Client: The target is the macrophage migration inhibitory factor homolog from Trichuris trichiura: MPIFTFSTNVPSENISVDFLKSTSKLIAGMLGKPESYVAVHINGGQKITFGGTDAPAGFGQLLSLGGVGGEKNRSHSAKLFKHLTDGLGIPGNRMYINFVDMRGSDVGYNGSTF

My starting binder is this nanobody: QVQLQESGGGLVQAGGSLRLSCVASGRIDDDYDMVWFRQAPGKERKFVAAIEYHITFYAESVKGRFTISRDNAKNTVHLQMNSLKPEDTAVYYCHSLDLRTGNEYWGKGTQVTVSS

In silico complex, binder last:
Amino acid sequence: MPIFTFSTNVPSENISVDFLKSTSKLIAGMLGKPESYVAVHINGGQKITFGGTDAPAGFGQLLSLGGVGGEKNRSHSAKLFKHLTDGLGIPGNRMYINFVDMRGSDVGYNGSTF
Amino acid sequence: QVQLQESGGGLVQAGGSLRLSCVASGRIDDDYDMVWFRQAPGKERKFVAAIEYHITFYAESVKGRFTISRDNAKNTVHLQMNSLKPEDTAVYYCHSLDLRTGNEYWGKGTQVTVSS
Repeated sequence: MPIFTFSTNVPSENISVDFLKSTSKLIAGMLGKPESYVAVHINGGQKITFGGTDAPAGFGQLLSLGGVGGEKNRSHSAKLFKHLTDGLGIPGNRMYINFVDMRGSDVGYNGSTF
Repeated sequence: QVQLQESGGGLVQAGGSLRLSCVASGRIDDDYDMVWFRQAPGKERKFVAAIEYHITFYAESVKGRFTISRDNAKNTVHLQMNSLKPEDTAVYYCHSLDLRTGNEYWGKGTQVTVSS
């Protein structure tokens, strides 16, 4: 289980299904997990300021059952920020990503928990 | 360091069954994701089935035919393969991810050949 969610003021029409799929592959690869585990949600066209301005910006979370935390997050951040900058045109200094290590009992799936 | 060894492969006729085992040299418990992949000659390695904690995931092509299970007491993961088809022919690899460390381990593979 990883979930990546990201909100941005980049227009929704600039965020393709292909970008969602490439984000899914990136998440799977950097965590060492099968892509079938990965959920990606990118919200475009949102009302967002960063540093008091409405220039391109975004924020999100990567939630995972393991594979995040400590030193690993530096590598994850580098890969995710490059991917989002390259794909959406958001400068890296105008994004925040929160990394969350989840416990199995706190994650529901198919009517049960992990 | 964990070492993984697959077994149970072989030659079987279409419609038949096989049970693969992946035995670890060390403890593999619920903090280890266990995954079966397969690779046909000249093809990319493909996901087959996974177990994360006790939750199971399957590739669409194997749903209803294959069942993954974990026996933590024996440090073993199984893949029960029923209703086998020629397109299931591949080398089957066991993969382990330690959720605490991010360390990955691969087995050497076991050949499955399904004849018509």

How does it sit?

Consultant: Every structure and binding effect here is predicted by computer, with nothing measured in a laboratory. Numbering runs sequentially along each chain, without an antibody scheme.

The binder's CDR2 makes most of the contacts. Its Ala50, Glu52, Tyr53, His54, Ile55 and Phe57 cover a largely hydrophobic target patch that includes Tyr37, Leu65, Tyr109 and Phe114. The binder's Asp33 and Glu52 form salt bridges with target Lys33, while its Val35 and framework Phe47 rest on target Pro34. In CDR3, Leu97 lies against target Lys33, and Leu99 shares a backbone hydrogen bond with target Gly67. Each trial is compared with the template, meaning the best design so far.

Client: What happens with tryptophan in place of Asp33, the CDR1 residue paired with target Lys33?

Consultant: Predicted affinity decreases, and no reliable pose emerges. Tryptophan cannot form the salt bridge, and its bulk may be hard to accommodate. The template is unchanged.

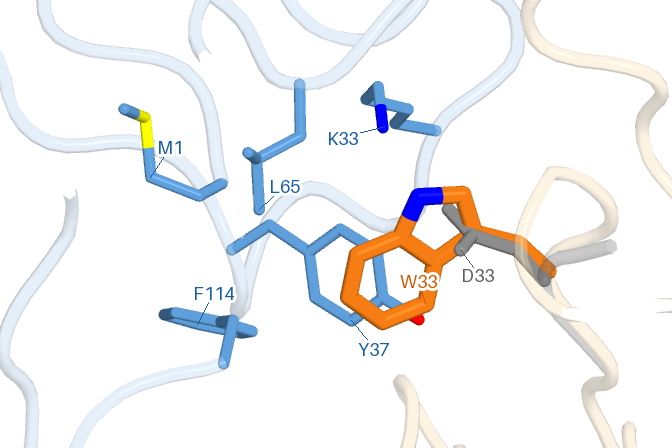
Tryptophan (orange) in place of Asp33 (gray), overlaid on the earlier pose, with target residues including Lys33 and Tyr37 in blue. The close-ups each come from a single predicted structure, whose polar contacts are dashed; the text goes by what most predictions agree on, which may be fewer bonds.

Client: And valine in place of Ala50, which sits against target Tyr37?

Consultant: That is computed to be favorable, and it becomes the template. Valine reaches target Pro34 as well as Tyr37, and the binder's Asp33 gains a hydrogen bond to that tyrosine. Either could contribute, so the benefit need not come from size itself.

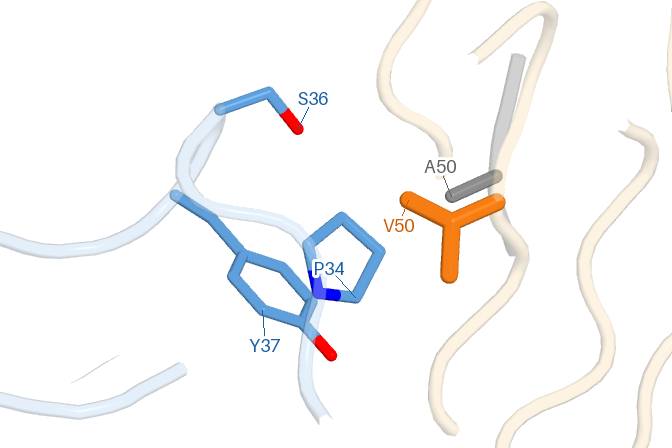
Valine in place of Ala50, near target Pro34, Ser36 and Tyr37.

Client: Phe57 in CDR2 touches target Tyr37, Tyr109 and Phe114. How about histidine in its place?

Consultant: On this template it is a predicted loss, so phenylalanine stays. Histidine keeps both tyrosine contacts but leaves target Phe114. The smaller, more polar ring may fit less well in these surroundings, though the missing contact alone is an uncertain explanation.

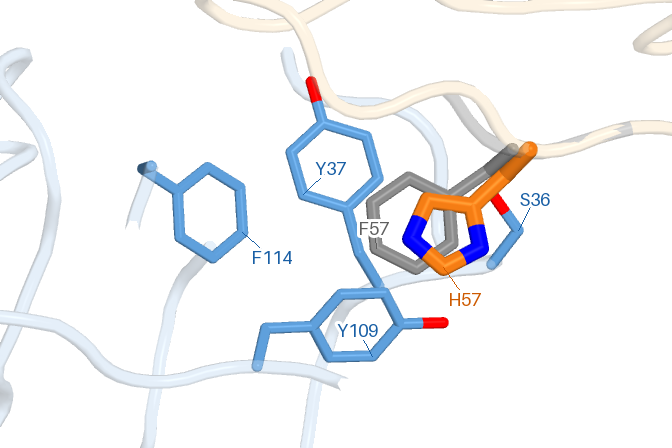
Histidine in place of Phe57, with target Tyr37, Tyr109 and Phe114.

Client: What about leucine in place of Thr101, a CDR3 residue that only grazes target Lys72?

Consultant: It is predicted to be tolerated, with essentially no change, and is not adopted. Leucine is just as distant a neighbor, which suggests that this side chain contributes little.

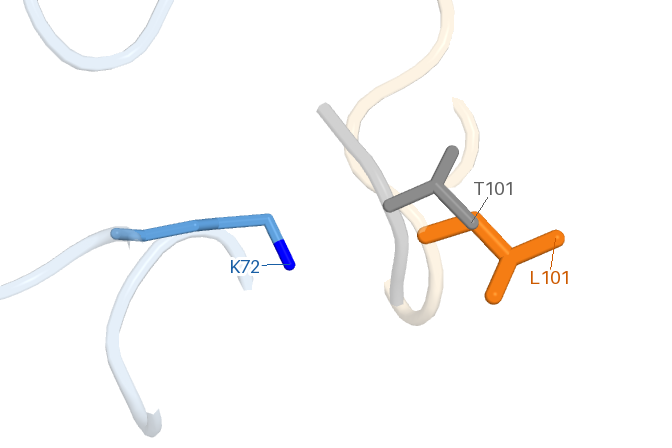
Leucine in place of Thr101, beside target Lys72.

Client: The binder's Glu104, also in CDR3, just brushes target Gly32. What does glutamine do in its place?

Consultant: Predicted affinity increases, and glutamine joins the template. Its contact with target Gly32 is still marginal, so the contacts don't explain the gain. Removing a negative charge while staying polar may help.

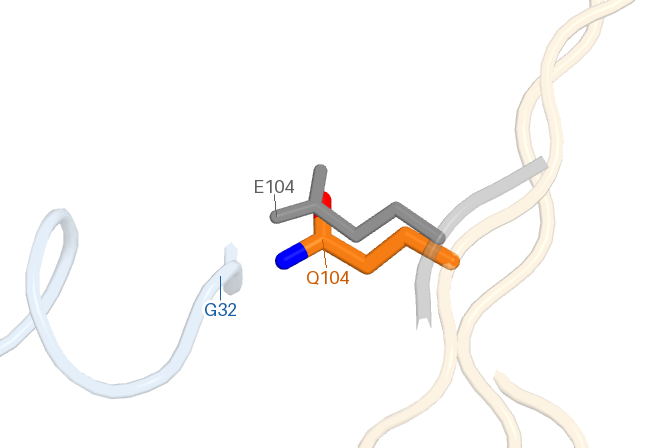
Glutamine in place of Glu104, beside target Gly32.

Client: With Val50 and Gln104 both present, what about histidine in place of Phe57, against target Tyr37, Tyr109 and Phe114?

Consultant: The predicted loss is large, and the template stands. Histidine now touches target Ser36 and Tyr37 instead. The backbone of binder Ile55 gains a hydrogen bond to target Tyr37, but binder Asp33 loses its own. The binder's Phe47 also leaves target Ser36, and its Glu52 no longer rests on target Met1. Such scattered changes suggest that the whole interface shifts.

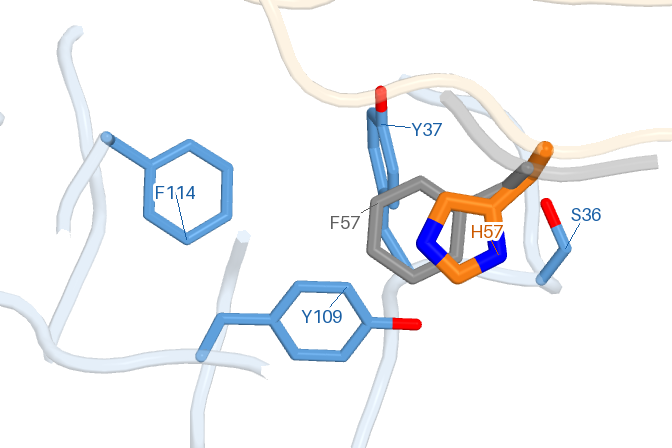
Histidine in place of Phe57, with target Ser36, Tyr37, Tyr109 and Phe114.

Client: In the template, Leu99 lies against target Leu65 and Gly66. How does methionine fare in its place?

Consultant: It is computed to be unfavorable, so leucine remains. Methionine keeps both contacts and makes a backbone hydrogen bond with target Gly67, while binder Glu52 trades its packing on target Met1 for a hydrogen bond to target Tyr37. These changes give no clear cause, though leucine's compact, branched shape may fit better.

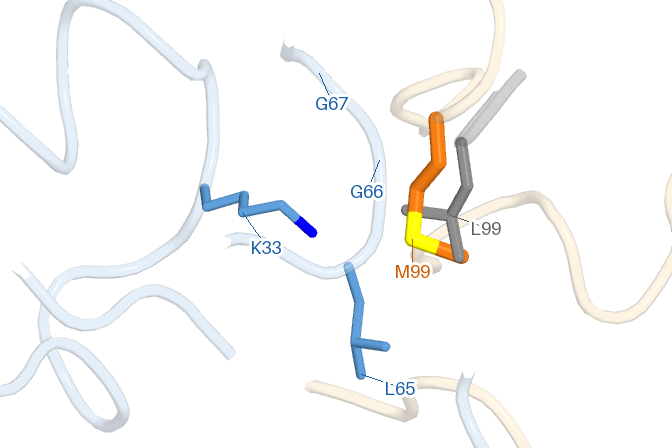
Methionine in place of Leu99, near target Leu65, Gly66 and Gly67.

Client: What about isoleucine in place of Val50, which contacts target Pro34 and Tyr37?

Consultant: Predicted affinity decreases, and valine is kept. Isoleucine touches the same pair, but binder Val35 loses target Pro34, and binder Glu52 again exchanges target Met1 packing for a bond to target Tyr37. The extra carbon probably crowds its neighbors.

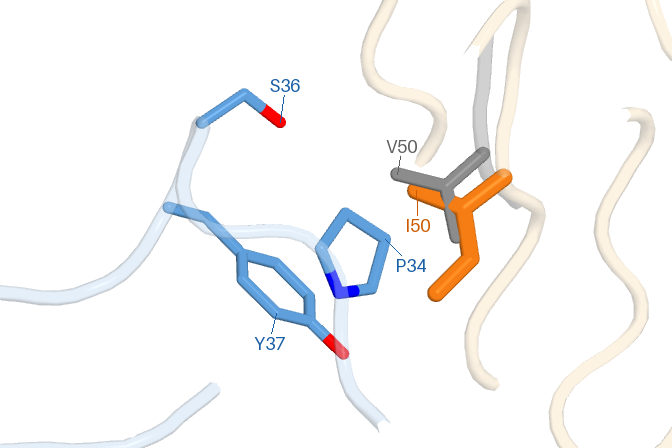
Isoleucine in place of Val50, near target Pro34, Ser36 and Tyr37.

Client: Leu97 rests on target Lys33. What follows from tyrosine in its place?

Consultant: That replacement is predicted to be damaging and is dropped. Tyrosine touches target Gly32 and Lys33 and hydrogen-bonds to the backbone of target Leu31, yet binder Val50 loses target Pro34. The larger ring may win its contacts by disturbing the fit nearby.

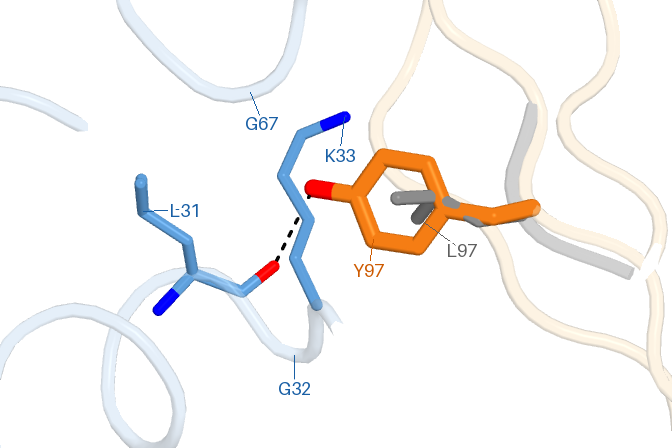
Tyrosine in place of Leu97, with target Leu31, Gly32 and Lys33.

Client: And alanine in place of Phe57, the ring that meets target Tyr37, Tyr109 and Phe114?

Consultant: Predicted affinity decreases sharply, with no dependable pose, so the template holds. A methyl group presumably cannot fill the space a ring occupies among these aromatic residues.

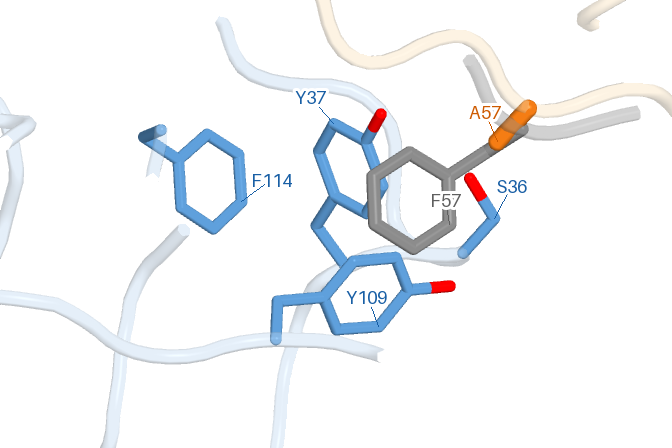
Alanine in place of Phe57, with target Tyr37, Tyr109 and Phe114.

Client: How about glutamate in place of Leu97, next to target Lys33?

Consultant: It brings a large predicted loss and no trustworthy pose, and leucine stays. An acid beside a lysine can look attractive, but the binder already has Asp33 and Glu52 in that area. Leucine probably serves by covering the lysine's hydrocarbon stem, where another charge would be costly to bury.

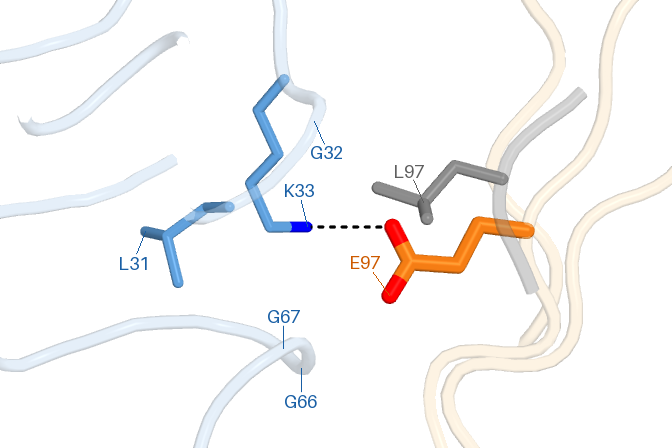
Glutamate in place of Leu97, with target Leu31, Gly32 and Lys33.

Client: Tyr53 in CDR2 contacts target Leu65, Gly104 and Phe114. What about phenylalanine in its place?

Consultant: Predicted affinity is about the same, and the template keeps tyrosine. All those contacts survive, so the ring seems to matter more than its hydroxyl.

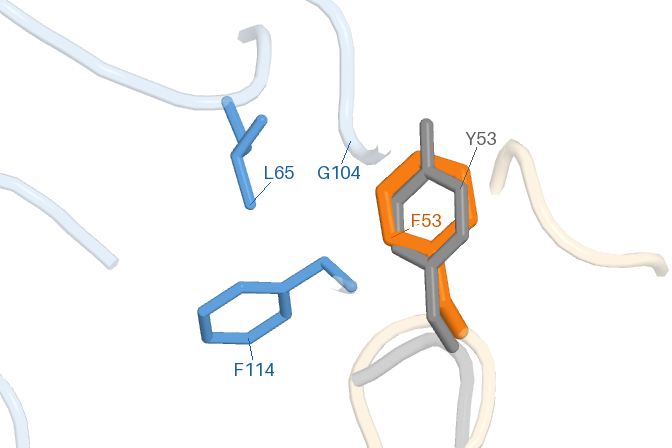
Phenylalanine in place of Tyr53, with target Leu65, Gly104 and Phe114.

Client: Asp33 now pairs with target Lys33 and hydrogen-bonds to target Tyr37. What does tyrosine do in its place?

Consultant: It is computed to be strongly unfavorable and is discarded. The binder finds no convincing pose. As with tryptophan, the likely trouble is a bulky, neutral ring where a small acid met the lysine.

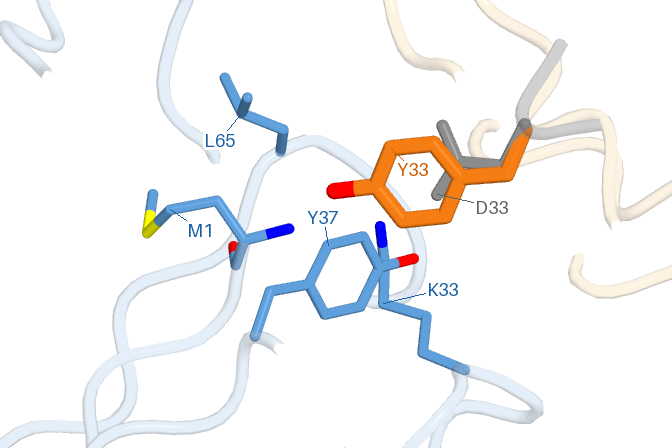
Tyrosine in place of Asp33, overlaid on the earlier pose, near target Lys33 and Tyr37.

Client: What about glycine in place of Val50, which sits on target Pro34 and Tyr37?

Consultant: This is predicted to be advantageous, and Gly50 enters the template. Glycine hardly reaches target Tyr37, and binder Asp33 loses its hydrogen bond there, but binder Phe47 now lies against that tyrosine. Removing the side chain may let the framework ring settle closer. Since valine also outdid alanine, size alone doesn't explain this position.

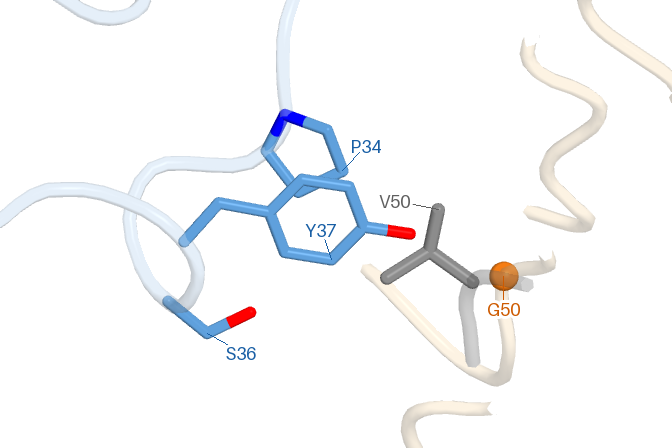
Glycine in place of Val50, near target Pro34, Ser36 and Tyr37.

Client: Leu99 now touches target Gly66 and shares a backbone hydrogen bond with target Gly67. And phenylalanine in its place?

Consultant: Predicted affinity decreases greatly, and the pose becomes uncertain, so leucine is retained. A broad, rigid ring may be unable to sit close enough to this glycine loop for the backbones to pair.

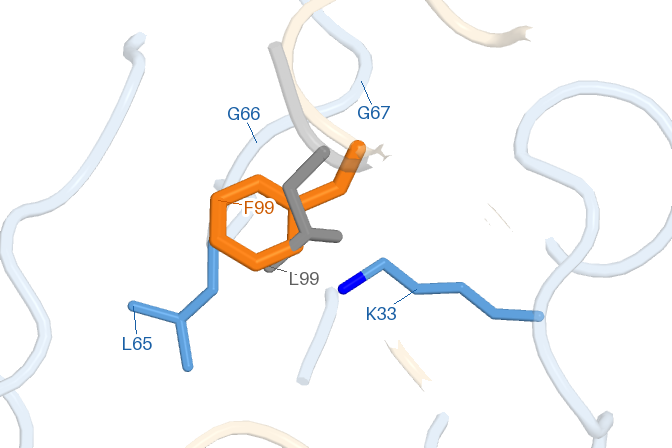
Phenylalanine in place of Leu99, overlaid on the earlier pose, near target Leu65, Gly66 and Gly67.

Client: The binder's Gln104 now rests against target Gly32. How does leucine fare in its place?

Consultant: It is a predicted loss, and glutamine stays. Leucine makes the same contact, so the cause is unclear. Taken with the glutamate result, this hints that the position suits a polar but uncharged side chain.

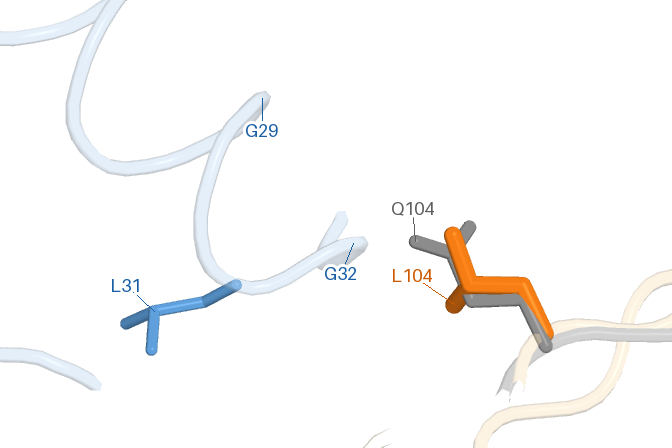
Leucine in place of Gln104, near target Gly29, Leu31 and Gly32.

Client: What about glutamate in place of Asp33, whose partner is target Lys33?

Consultant: That is predicted to be severely damaging, so aspartate remains. Glutamate keeps the salt bridge and even adds packing and a hydrogen bond with target Tyr37, so the contacts don't account for the result. Its extra length may strain the fit, which would mean that charge alone is not enough here.

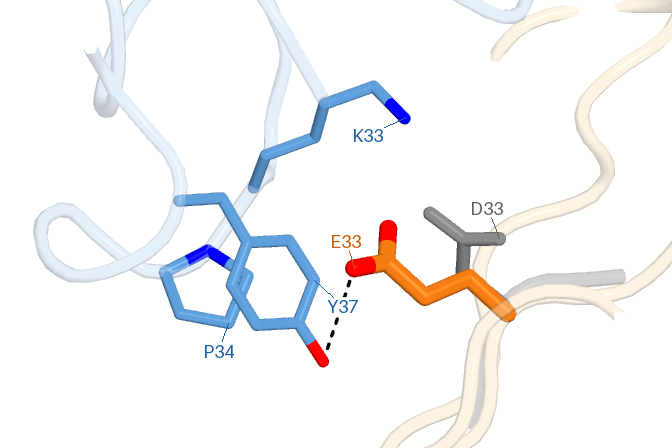
Glutamate in place of Asp33, with target Lys33, Pro34 and Tyr37.

Client: Glu52 hydrogen-bonds to the backbone of target Met1, pairs with target Lys33, and touches target Tyr37, Leu65 and Phe114. What happens with tyrosine in its place?

Consultant: The predicted loss is large, no credible pose is found, and the template is unchanged. Tyrosine removes the charge and probably overfills a closely surrounded position.

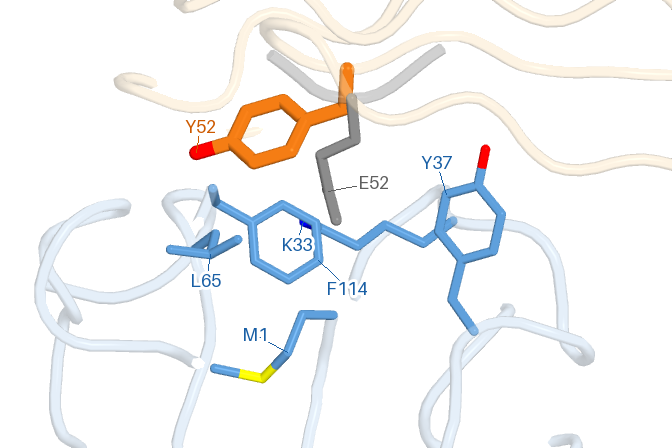
Tyrosine in place of Glu52, overlaid on the earlier pose, among target Met1, Lys33, Tyr37, Leu65 and Phe114.

Client: With Gly50 and Gln104 present, what about histidine in place of Phe57, which still meets target Tyr37, Tyr109 and Phe114?

Consultant: Predicted affinity increases, and histidine enters the template. It holds both tyrosines and gives up target Phe114, while binder Glu52 leaves target Leu65, so no added contact explains the gain. The template differs from that of the previous histidine trial only by glycine in place of Val50. The freed space may let the smaller ring settle without disrupting its neighbors.

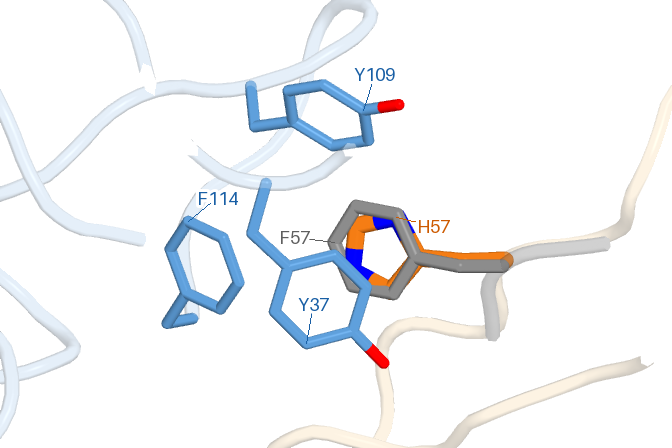
Histidine in place of Phe57, with target Tyr37, Tyr109 and Phe114.

Client: Which design comes out best overall?

Consultant: The one carrying Gly50, His57 and Gln104, which has a confidently modelled interface and a large predicted gain over the start. Its sequence is: QVQLQESGGGLVQAGGSLRLSCVASGRIDDDYDMVWFRQAPGKERKFVAGIEYHITHYAESVKGRFTISRDNAKNTVHLQMNSLKPEDTAVYYCHSLDLRTGNQYWGKGTQVTVSS

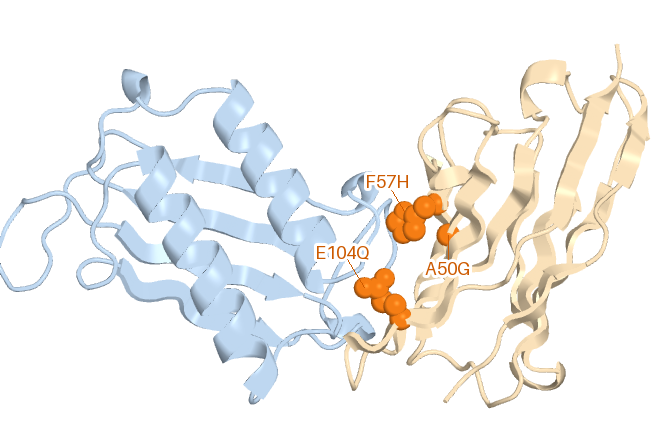
The final complex, with the target pale blue, the binder pale orange and the side chains that differ from the start as orange spheres.

Client: So what does this target want from a binder?

Consultant: The predictions favor short, acidic Asp33 facing target Lys33, with Leu97 alongside that lysine. They favor Glu52, which bonds to the backbone of target Met1, and Leu99, whose backbone pairs with target Gly67. The binder's Val35 and Phe47 cover target Pro34, and its His54 and Ile55 meet target Phe114, though these were never varied.

On the aromatic patch, binder position 53 accepts tyrosine or phenylalanine, and position 57 appears to need a ring. Histidine is favored there with Gly50, and phenylalanine with Val50, so those positions are best chosen together. At the binder's edge, glutamine is preferred at 104, while 101 takes threonine or leucine equally.

The predictions argue against larger side chains at binder positions 33, 52, 97 and 99, isoleucine at 50, an acid at 97 and alanine at 57. Extra contacts do not reliably improve predicted affinity, and a replacement that is computed to be unfavorable on one template can be favorable on another.